# Fitting a helical minibinder to NE0395

How can a small protein cover exposed hydrophobic side chains while also suiting the charges beside them? That is the problem at this site on UPF0235 protein NE0395 from Betaproteobacteria, where leucine, valine and proline share a loop-rich surface with arginine, aspartate and glutamine. Our binder has 94 residues and faces the site with its first two helices. Every structure and outcome here comes from a model's prediction, and none from an experiment.

Target sequence: MSWYSFGNDRSLLILKLYVQPGARQTEAVGICGEELKIKLAALPVDGKANRALTEFLAKRFNVPRKNITLKRGEQSRHKVVEVCQSSNGPEVLFSEMRAE

Starting binder sequence: SKSLSEKIQEAFENLTKKVLKKAKKGDPRAERVLLLLARIWRIISEASPEESEEILKKAKEYFRKEGFEDVFKEYMRIYRKKYGDYPDVDVDDQ

Folding the sequences together gives this model.
Amino acid sequence: MSWYSFGNDRSLLILKLYVQPGARQTEAVGICGEELKIKLAALPVDGKANRALTEFLAKRFNVPRKNITLKRGEQSRHKVVEVCQSSNGPEVLFSEMRAE
Amino acid sequence: SKSLSEKIQEAFENLTKKVLKKAKKGDPRAERVLLLLARIWRIISEASPEESEEILKKAKEYFRKEGFEDVFKEYMRIYRKKYGDYPDVDVDDQ
Repeated sequence: MSWYSFGNDRSLLILKLYVQPGARQTEAVGICGEELKIKLAALPVDGKANRALTEFLAKRFNVPRKNITLKRGEQSRHKVVEVCQSSNGPEVLFSEMRAE
Repeated sequence: SKSLSEKIQEAFENLTKKVLKKAKKGDPRAERVLLLLARIWRIISEASPEESEEILKKAKEYFRKEGFEDVFKEYMRIYRKKYGDYPDVDVDDQ
């Protein structure tokens, strides 16, 4: 139903993502169905896209990369990612949250 | 079931992986193909799903102009192997 949910423990955030490699810069671009679409500044080869994704998420949630786990979709654009021990919620992926 | 856009992208992923393997072994032709593939991926990343046939036409022309028509034929072979057919598109010489 939603592109995010919490696990049994509220410190665990589960994200459903659709990733589009090859972009100029890495950014969340909107919700598509039950997934958040994220463009990645990386080619889809040898884990480069997966590393770009986990680095982006770690930065946005202000957690170490070890707290980002790619649970499903290592070889797929449709990914399920777990974020552990973040004090931030999914809203941090939308930069428009800040008033300008 | 997978959309045309998803099938086209998956076949390009497979091709890109093969080319990268050769480029890592120092094949200078593969390095040039990889640069072209990066351009194609940029086009894919900016396109809508409805532009999938346009992406394929552009890719074919880019490979042809750069002397890599054999690489585009390999792309179509990869697609056909994975999905049993290839896009039924009206592709012009340009």

## 1. A38E

Binder Ala38, in helix 2, rests against target Leu43. Is the effect of A38E on affinity positive, negative, or null? Strongly negative, by prediction, and no reliable bound arrangement emerges. In this sequence context, a larger, charged side chain may be hard to fit beside the leucine.

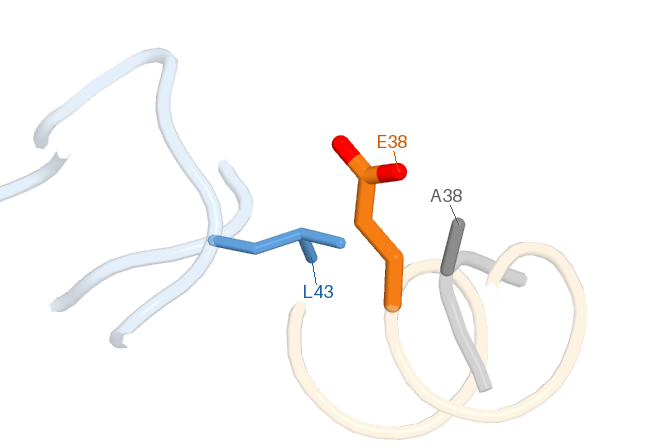
A38E laid onto the earlier pose, with the old side chain gray, the new one orange and target Leu43 blue. Dashes in these pictures mark polar contacts in a single prediction; some don't hold up in repeat predictions, and the text doesn't count them.

## 2. W41I

Binder Trp41, also in helix 2, spans target Pro21, Leu43 and Pro44. Assuming the W41I variant were built, would it beat the running best? Probably not; it is predicted to fall far short. Its placement becomes uncertain, perhaps because isoleucine cannot cover the patch as the broad indole ring does.

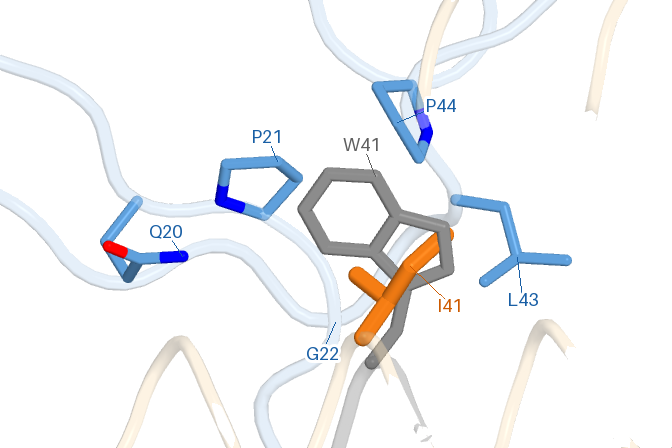
W41I on the earlier pose, near target Pro21, Leu43 and Pro44.

## 3. S45L

One turn along, binder Ser45 lies against target Ala23. If the binder carried S45L, would binding get stronger? No, it is expected to weaken sharply. The model finds no convincing complex, which suggests too little room for leucine.

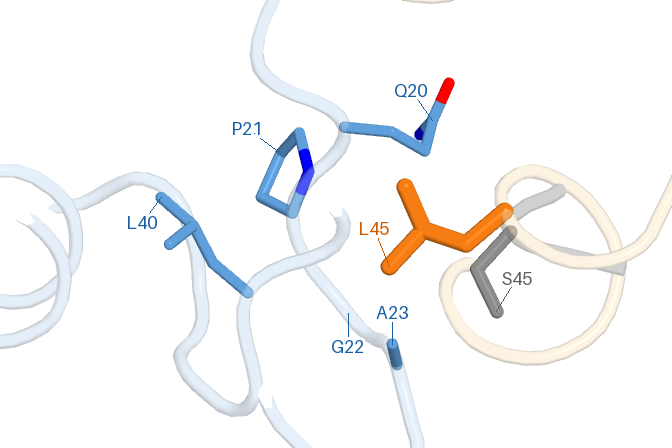
S45L on the earlier pose, near target Gly22 and Ala23.

## 4. L20A

Binder Leu20, in helix 1, touches target Val45 and Asp46. Does L20A raise affinity, lower it, or leave it alone? It raises predicted affinity, giving a new running best. Ala20 still meets Val45 but no longer Asp46, possibly sparing that carboxylate a greasy neighbour.

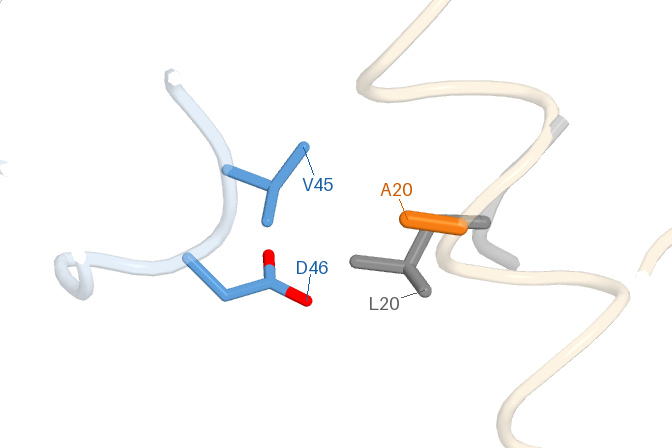
L20A beside target Val45 and Asp46.

## 5. Q9T

Binder Gln9, in helix 1, hydrogen-bonds to target Gln20 and leans on target Arg77. Would a Q9T variant outdo the running best? Probably not; its computed binding is weaker. Thr9 keeps the arginine contact but loses the hydrogen bond, presumably for lack of reach.

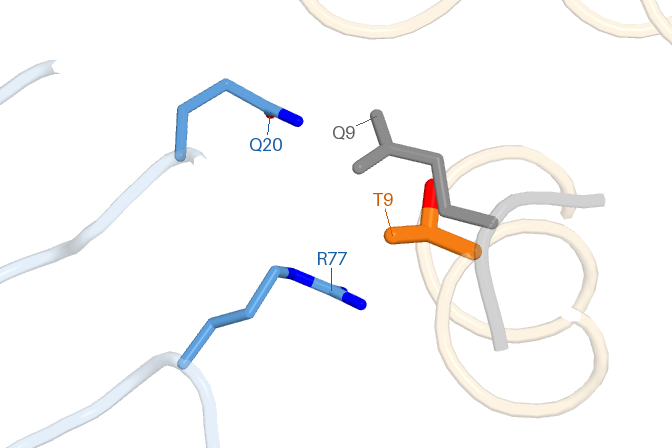
Q9T with target Gln20 and Arg77.

## 6. Q9I, K18E and W41Q

Binder Gln9 meets target Gln20 and Arg77, Trp41 covers the proline and leucine patch, and Lys18 in helix 1 has no steady partner. Would Q9I, K18E and W41Q together strengthen binding? No, modelled binding weakens greatly, with no dependable fit. Losing the ring and the hydrogen bond could both matter, but this step cannot separate the replacements.

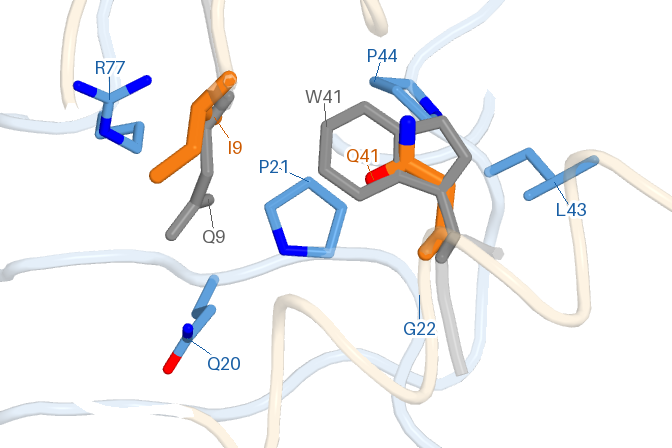
W41Q and Q9I with target Gln20, Pro21, Leu43, Pro44 and Arg77.

## 7. E13L, L34R and S45M

Binder Glu13, in helix 1, touches target Pro44 and forms a salt bridge with target Arg77. In helix 2, Leu34 meets target Leu43, while Ser45 touches target Ala23 and has a backbone hydrogen bond with target Lys39. Is the joint effect of E13L, L34R and S45M positive, negative, or null? The prediction is strongly negative, and the binder cannot be placed with confidence. A lost salt bridge, a charge beside leucine or crowding at position 45 might each contribute.

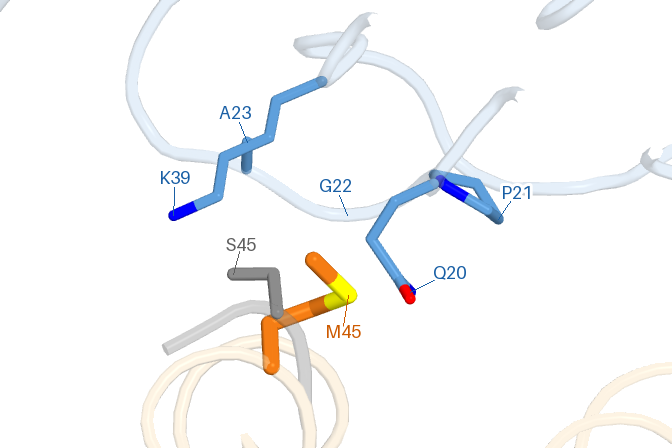
S45M on the earlier pose, near target Ala23 and Lys39.

## 8. K18N, L34Y and A38E

Binder Leu34 and Ala38 both touch target Leu43, while Lys18 has no lasting contact. Would a variant with K18N, L34Y and A38E beat the running best? Most likely, yes: predicted binding improves, and all three carry forward.

Tyr34 and Glu38 both lie against Leu43, and Asn18 remains unengaged. A38E alone fares very badly in step 1, so its effect seems to depend on the surrounding sequence. The contacts do not explain the reversal, and no single replacement can take the credit.

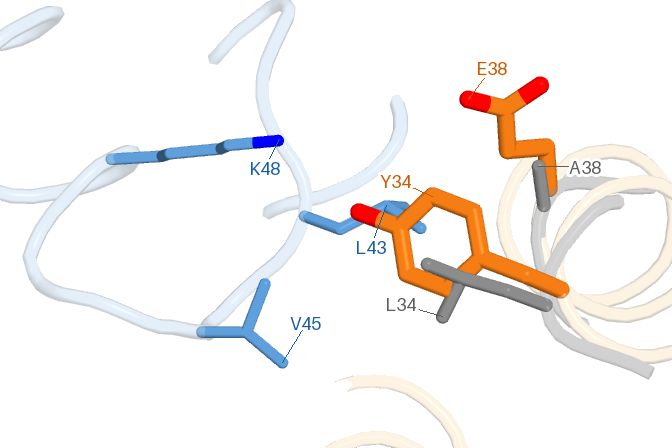
L34Y and A38E with target Leu43, Val45 and Lys48.

## 9. Q9E, Y34L and R77K

Binder Gln9 engages target Gln20 and Arg77, and Tyr34 meets target Leu43. The binder's own Arg77, in helix 4, has no steady target contact. With Q9E, Y34L and R77K, would binding get stronger? No, it is predicted to be much weaker. Glu9 gains a salt bridge to target Arg77 but loses the Gln20 bond, Leu34 still touches Leu43, and Lys77 stays unengaged. The missing hydrogen bond is a plausible cause, though not isolated here.

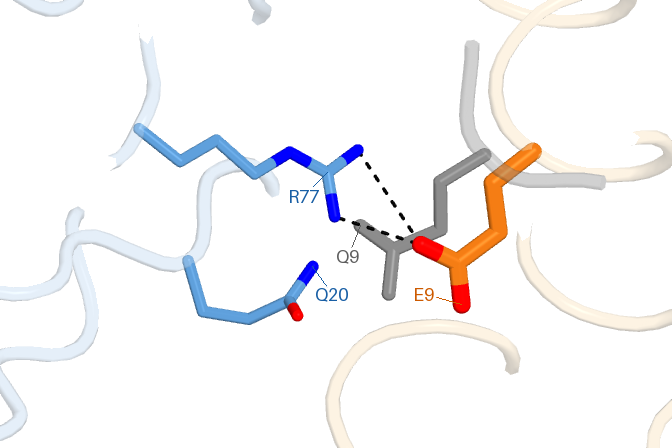
Q9E with target Gln20 and Arg77.

## 10. K24H

Binder Lys24, in helix 1, forms a salt bridge with target Asp46. Does K24H help affinity, hurt it, or do neither? It hurts, according to the model. His24 finds no steady partner, although binder Ser45 gains contact with target Gly22. Shorter and mostly neutral, histidine probably cannot replace the charge pair.

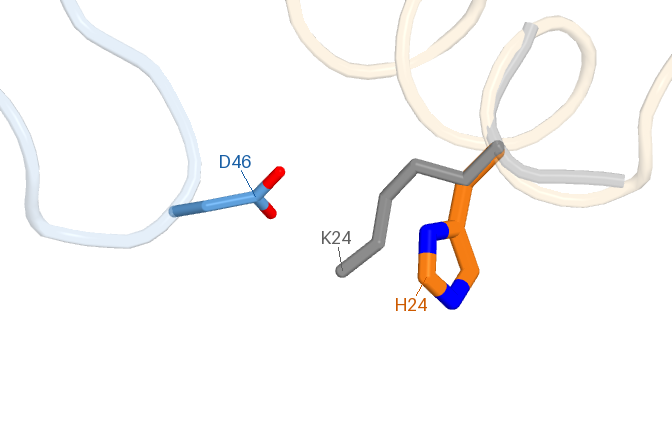
K24H beside target Asp46.

## 11. Q9T

Binder Gln9 still contacts target Gln20 and Arg77. Built on the present running best, would Q9T come out ahead? Probably not; predicted binding falls far behind. Thr9 again touches the arginine without bonding to Gln20. Binder Glu10 gains a salt bridge to that arginine and binder Lys17 loses target Val45, suggesting a shift along helix 1.

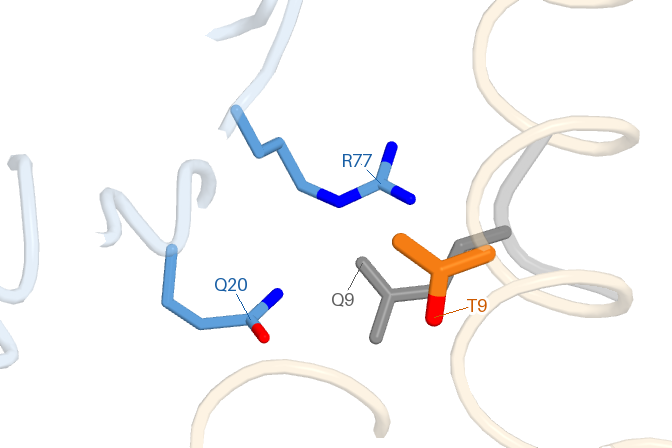
Q9T beside target Gln20 and Arg77.

## 12. W41D

Binder Trp41 lies across target Pro21, Leu43 and Pro44. If the binder carried W41D, would it hold more tightly? No, a far weaker hold is expected, and no clear binding mode appears. Small, charged aspartate seems ill suited to covering a nonpolar patch.

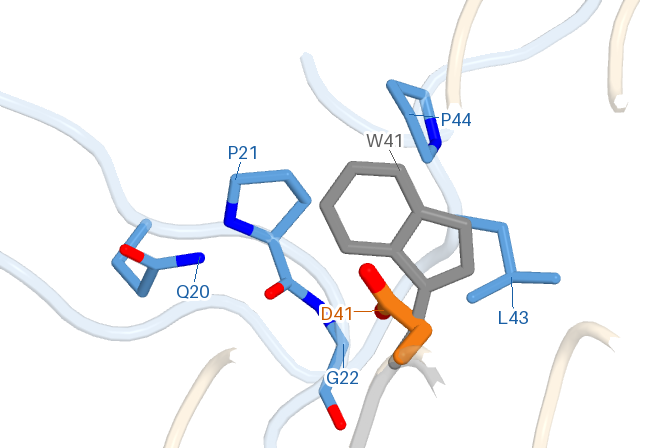
W41D on the earlier pose, near target Pro21, Leu43 and Pro44.

## 13. E6I

Binder Glu6, early in helix 1, only grazes target Arg77 at this point. Is the effect of E6I positive, negative, or null? Negative, in the prediction. Ile6 brushes target Tyr18, and binder Gln9 gains a hydrogen bond to target Arg77. Removing a negative charge near that arginine may outweigh both.

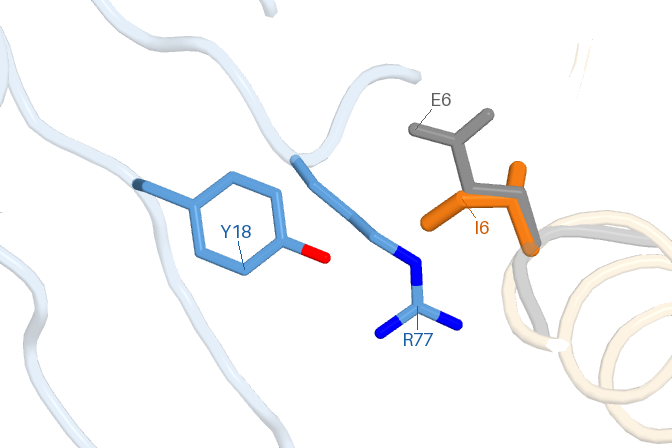
E6I with target Tyr18 and Arg77.

## 14. Q9E

Binder Gln9 offers its amide to target Gln20 while resting on target Arg77. Would Q9E alone beat the running best? Probably not; modelled binding falls far short. Glu9 touches the arginine and pairs with its charge, but loses the Gln20 bond, perhaps because a carboxylate cannot donate a hydrogen bond. This replacement alone is therefore enough for a large loss like that in step 9.

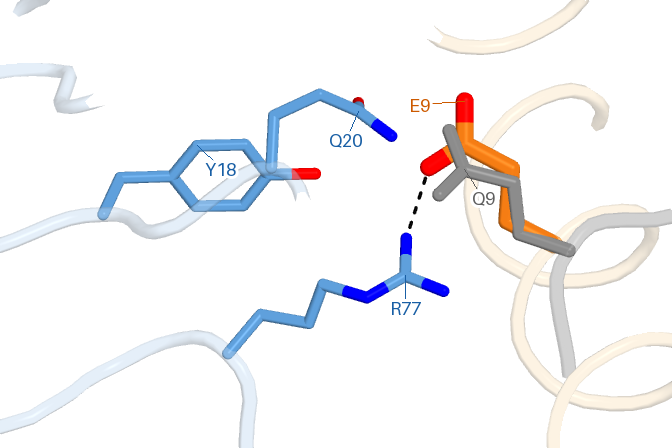
Q9E with target Tyr18, Gln20 and Arg77.

## 15. E10D

Binder Glu10, in helix 1, makes only glancing contact with target Arg77. If the binder carried E10D, would binding get stronger? Yes, much stronger by prediction, and this becomes the running best. Asp10 forms a salt bridge with the arginine, while binder Glu6 gains a backbone hydrogen bond with it and a hydrogen bond to target His78. The shorter, less flexible side chain may position the same charge better.

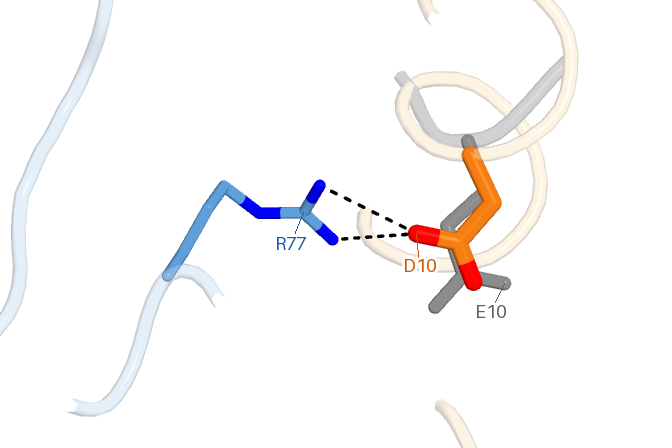
E10D beside target Arg77.

## 16. Q9K

Binder Gln9 retains its contacts with target Gln20 and Arg77. Does Q9K move affinity up, down, or nowhere? Far down, the model predicts, leaving no trustworthy complex. Lysine removes the amide and probably brings a repelling charge close to the arginine.

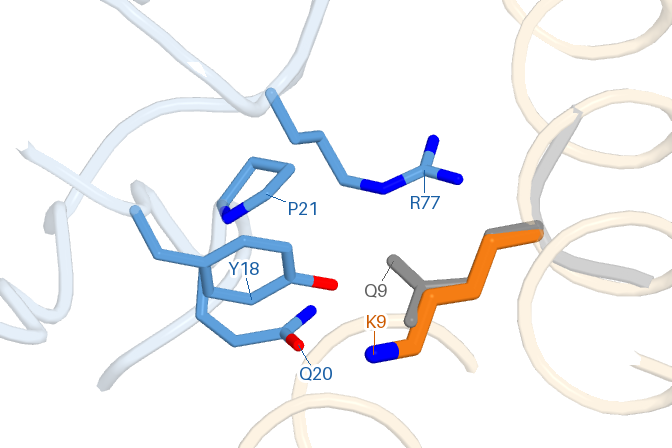
Q9K on the earlier pose, near target Gln20 and Arg77.

## 17. Y34I

Binder Tyr34 sits against target Leu43. Assuming Y34I were built, would it beat the running best? Probably not; they are predicted to be about even, so tyrosine stays. Ile34 only skims Leu43, suggesting that close aromatic contact is not essential here.

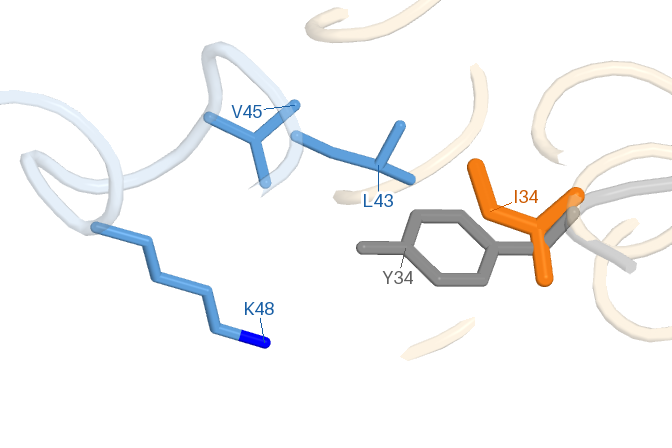
Y34I with target Leu43, Val45 and Lys48.

## What this target wants

The best design overall comes from step 15. It carries E10D, K18N, L20A, L34Y and A38E, has a confidently modelled interface, and is predicted to bind far better than the start.

Final binder sequence: SKSLSEKIQDAFENLTKNVAKKAKKGDPRAERVYLLLERIWRIISEASPEESEEILKKAKEYFRKEGFEDVFKEYMRIYRKKYGDYPDVDVDDQ

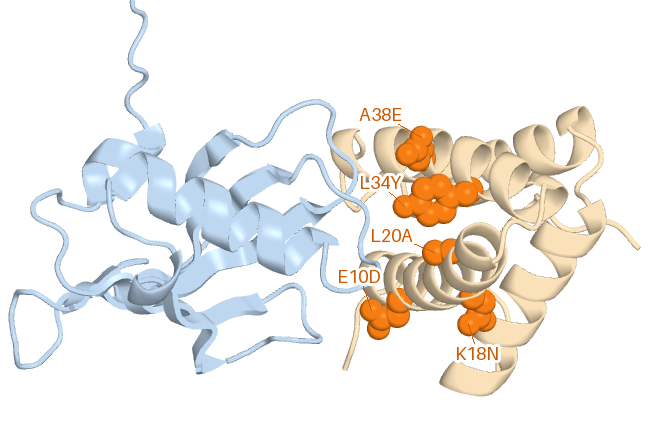
The final complex, with the target pale blue, the binder pale orange and side chains that differ from the start as orange spheres.

On binder helix 1, the predictions favor acids around target Arg77: Glu6, Glu13 and the short Asp10. Binder position 9 does best as glutamine, bonded to target Gln20, while threonine, glutamate and lysine all lose ground. Binder Thr16, Lys17 and a small Ala20 cover target Val45, and binder Lys24 supplies a positive partner for target Asp46.

On helix 2, they favor the broad ring of Trp41 over target Pro21, Leu43 and Pro44, and a small Ser45 against target Ala23. Binder Arg42 bonds to the backbone of target Gly22, though no step tests it. Beside target Leu43, binder position 34 accepts tyrosine or isoleucine, and Glu38 is tolerated only in some surroundings.

The predictions argue against shrinking Trp41, enlarging Ser45, removing the charge at binder position 6 or 24, or trading Gln9's hydrogen bond for a salt bridge.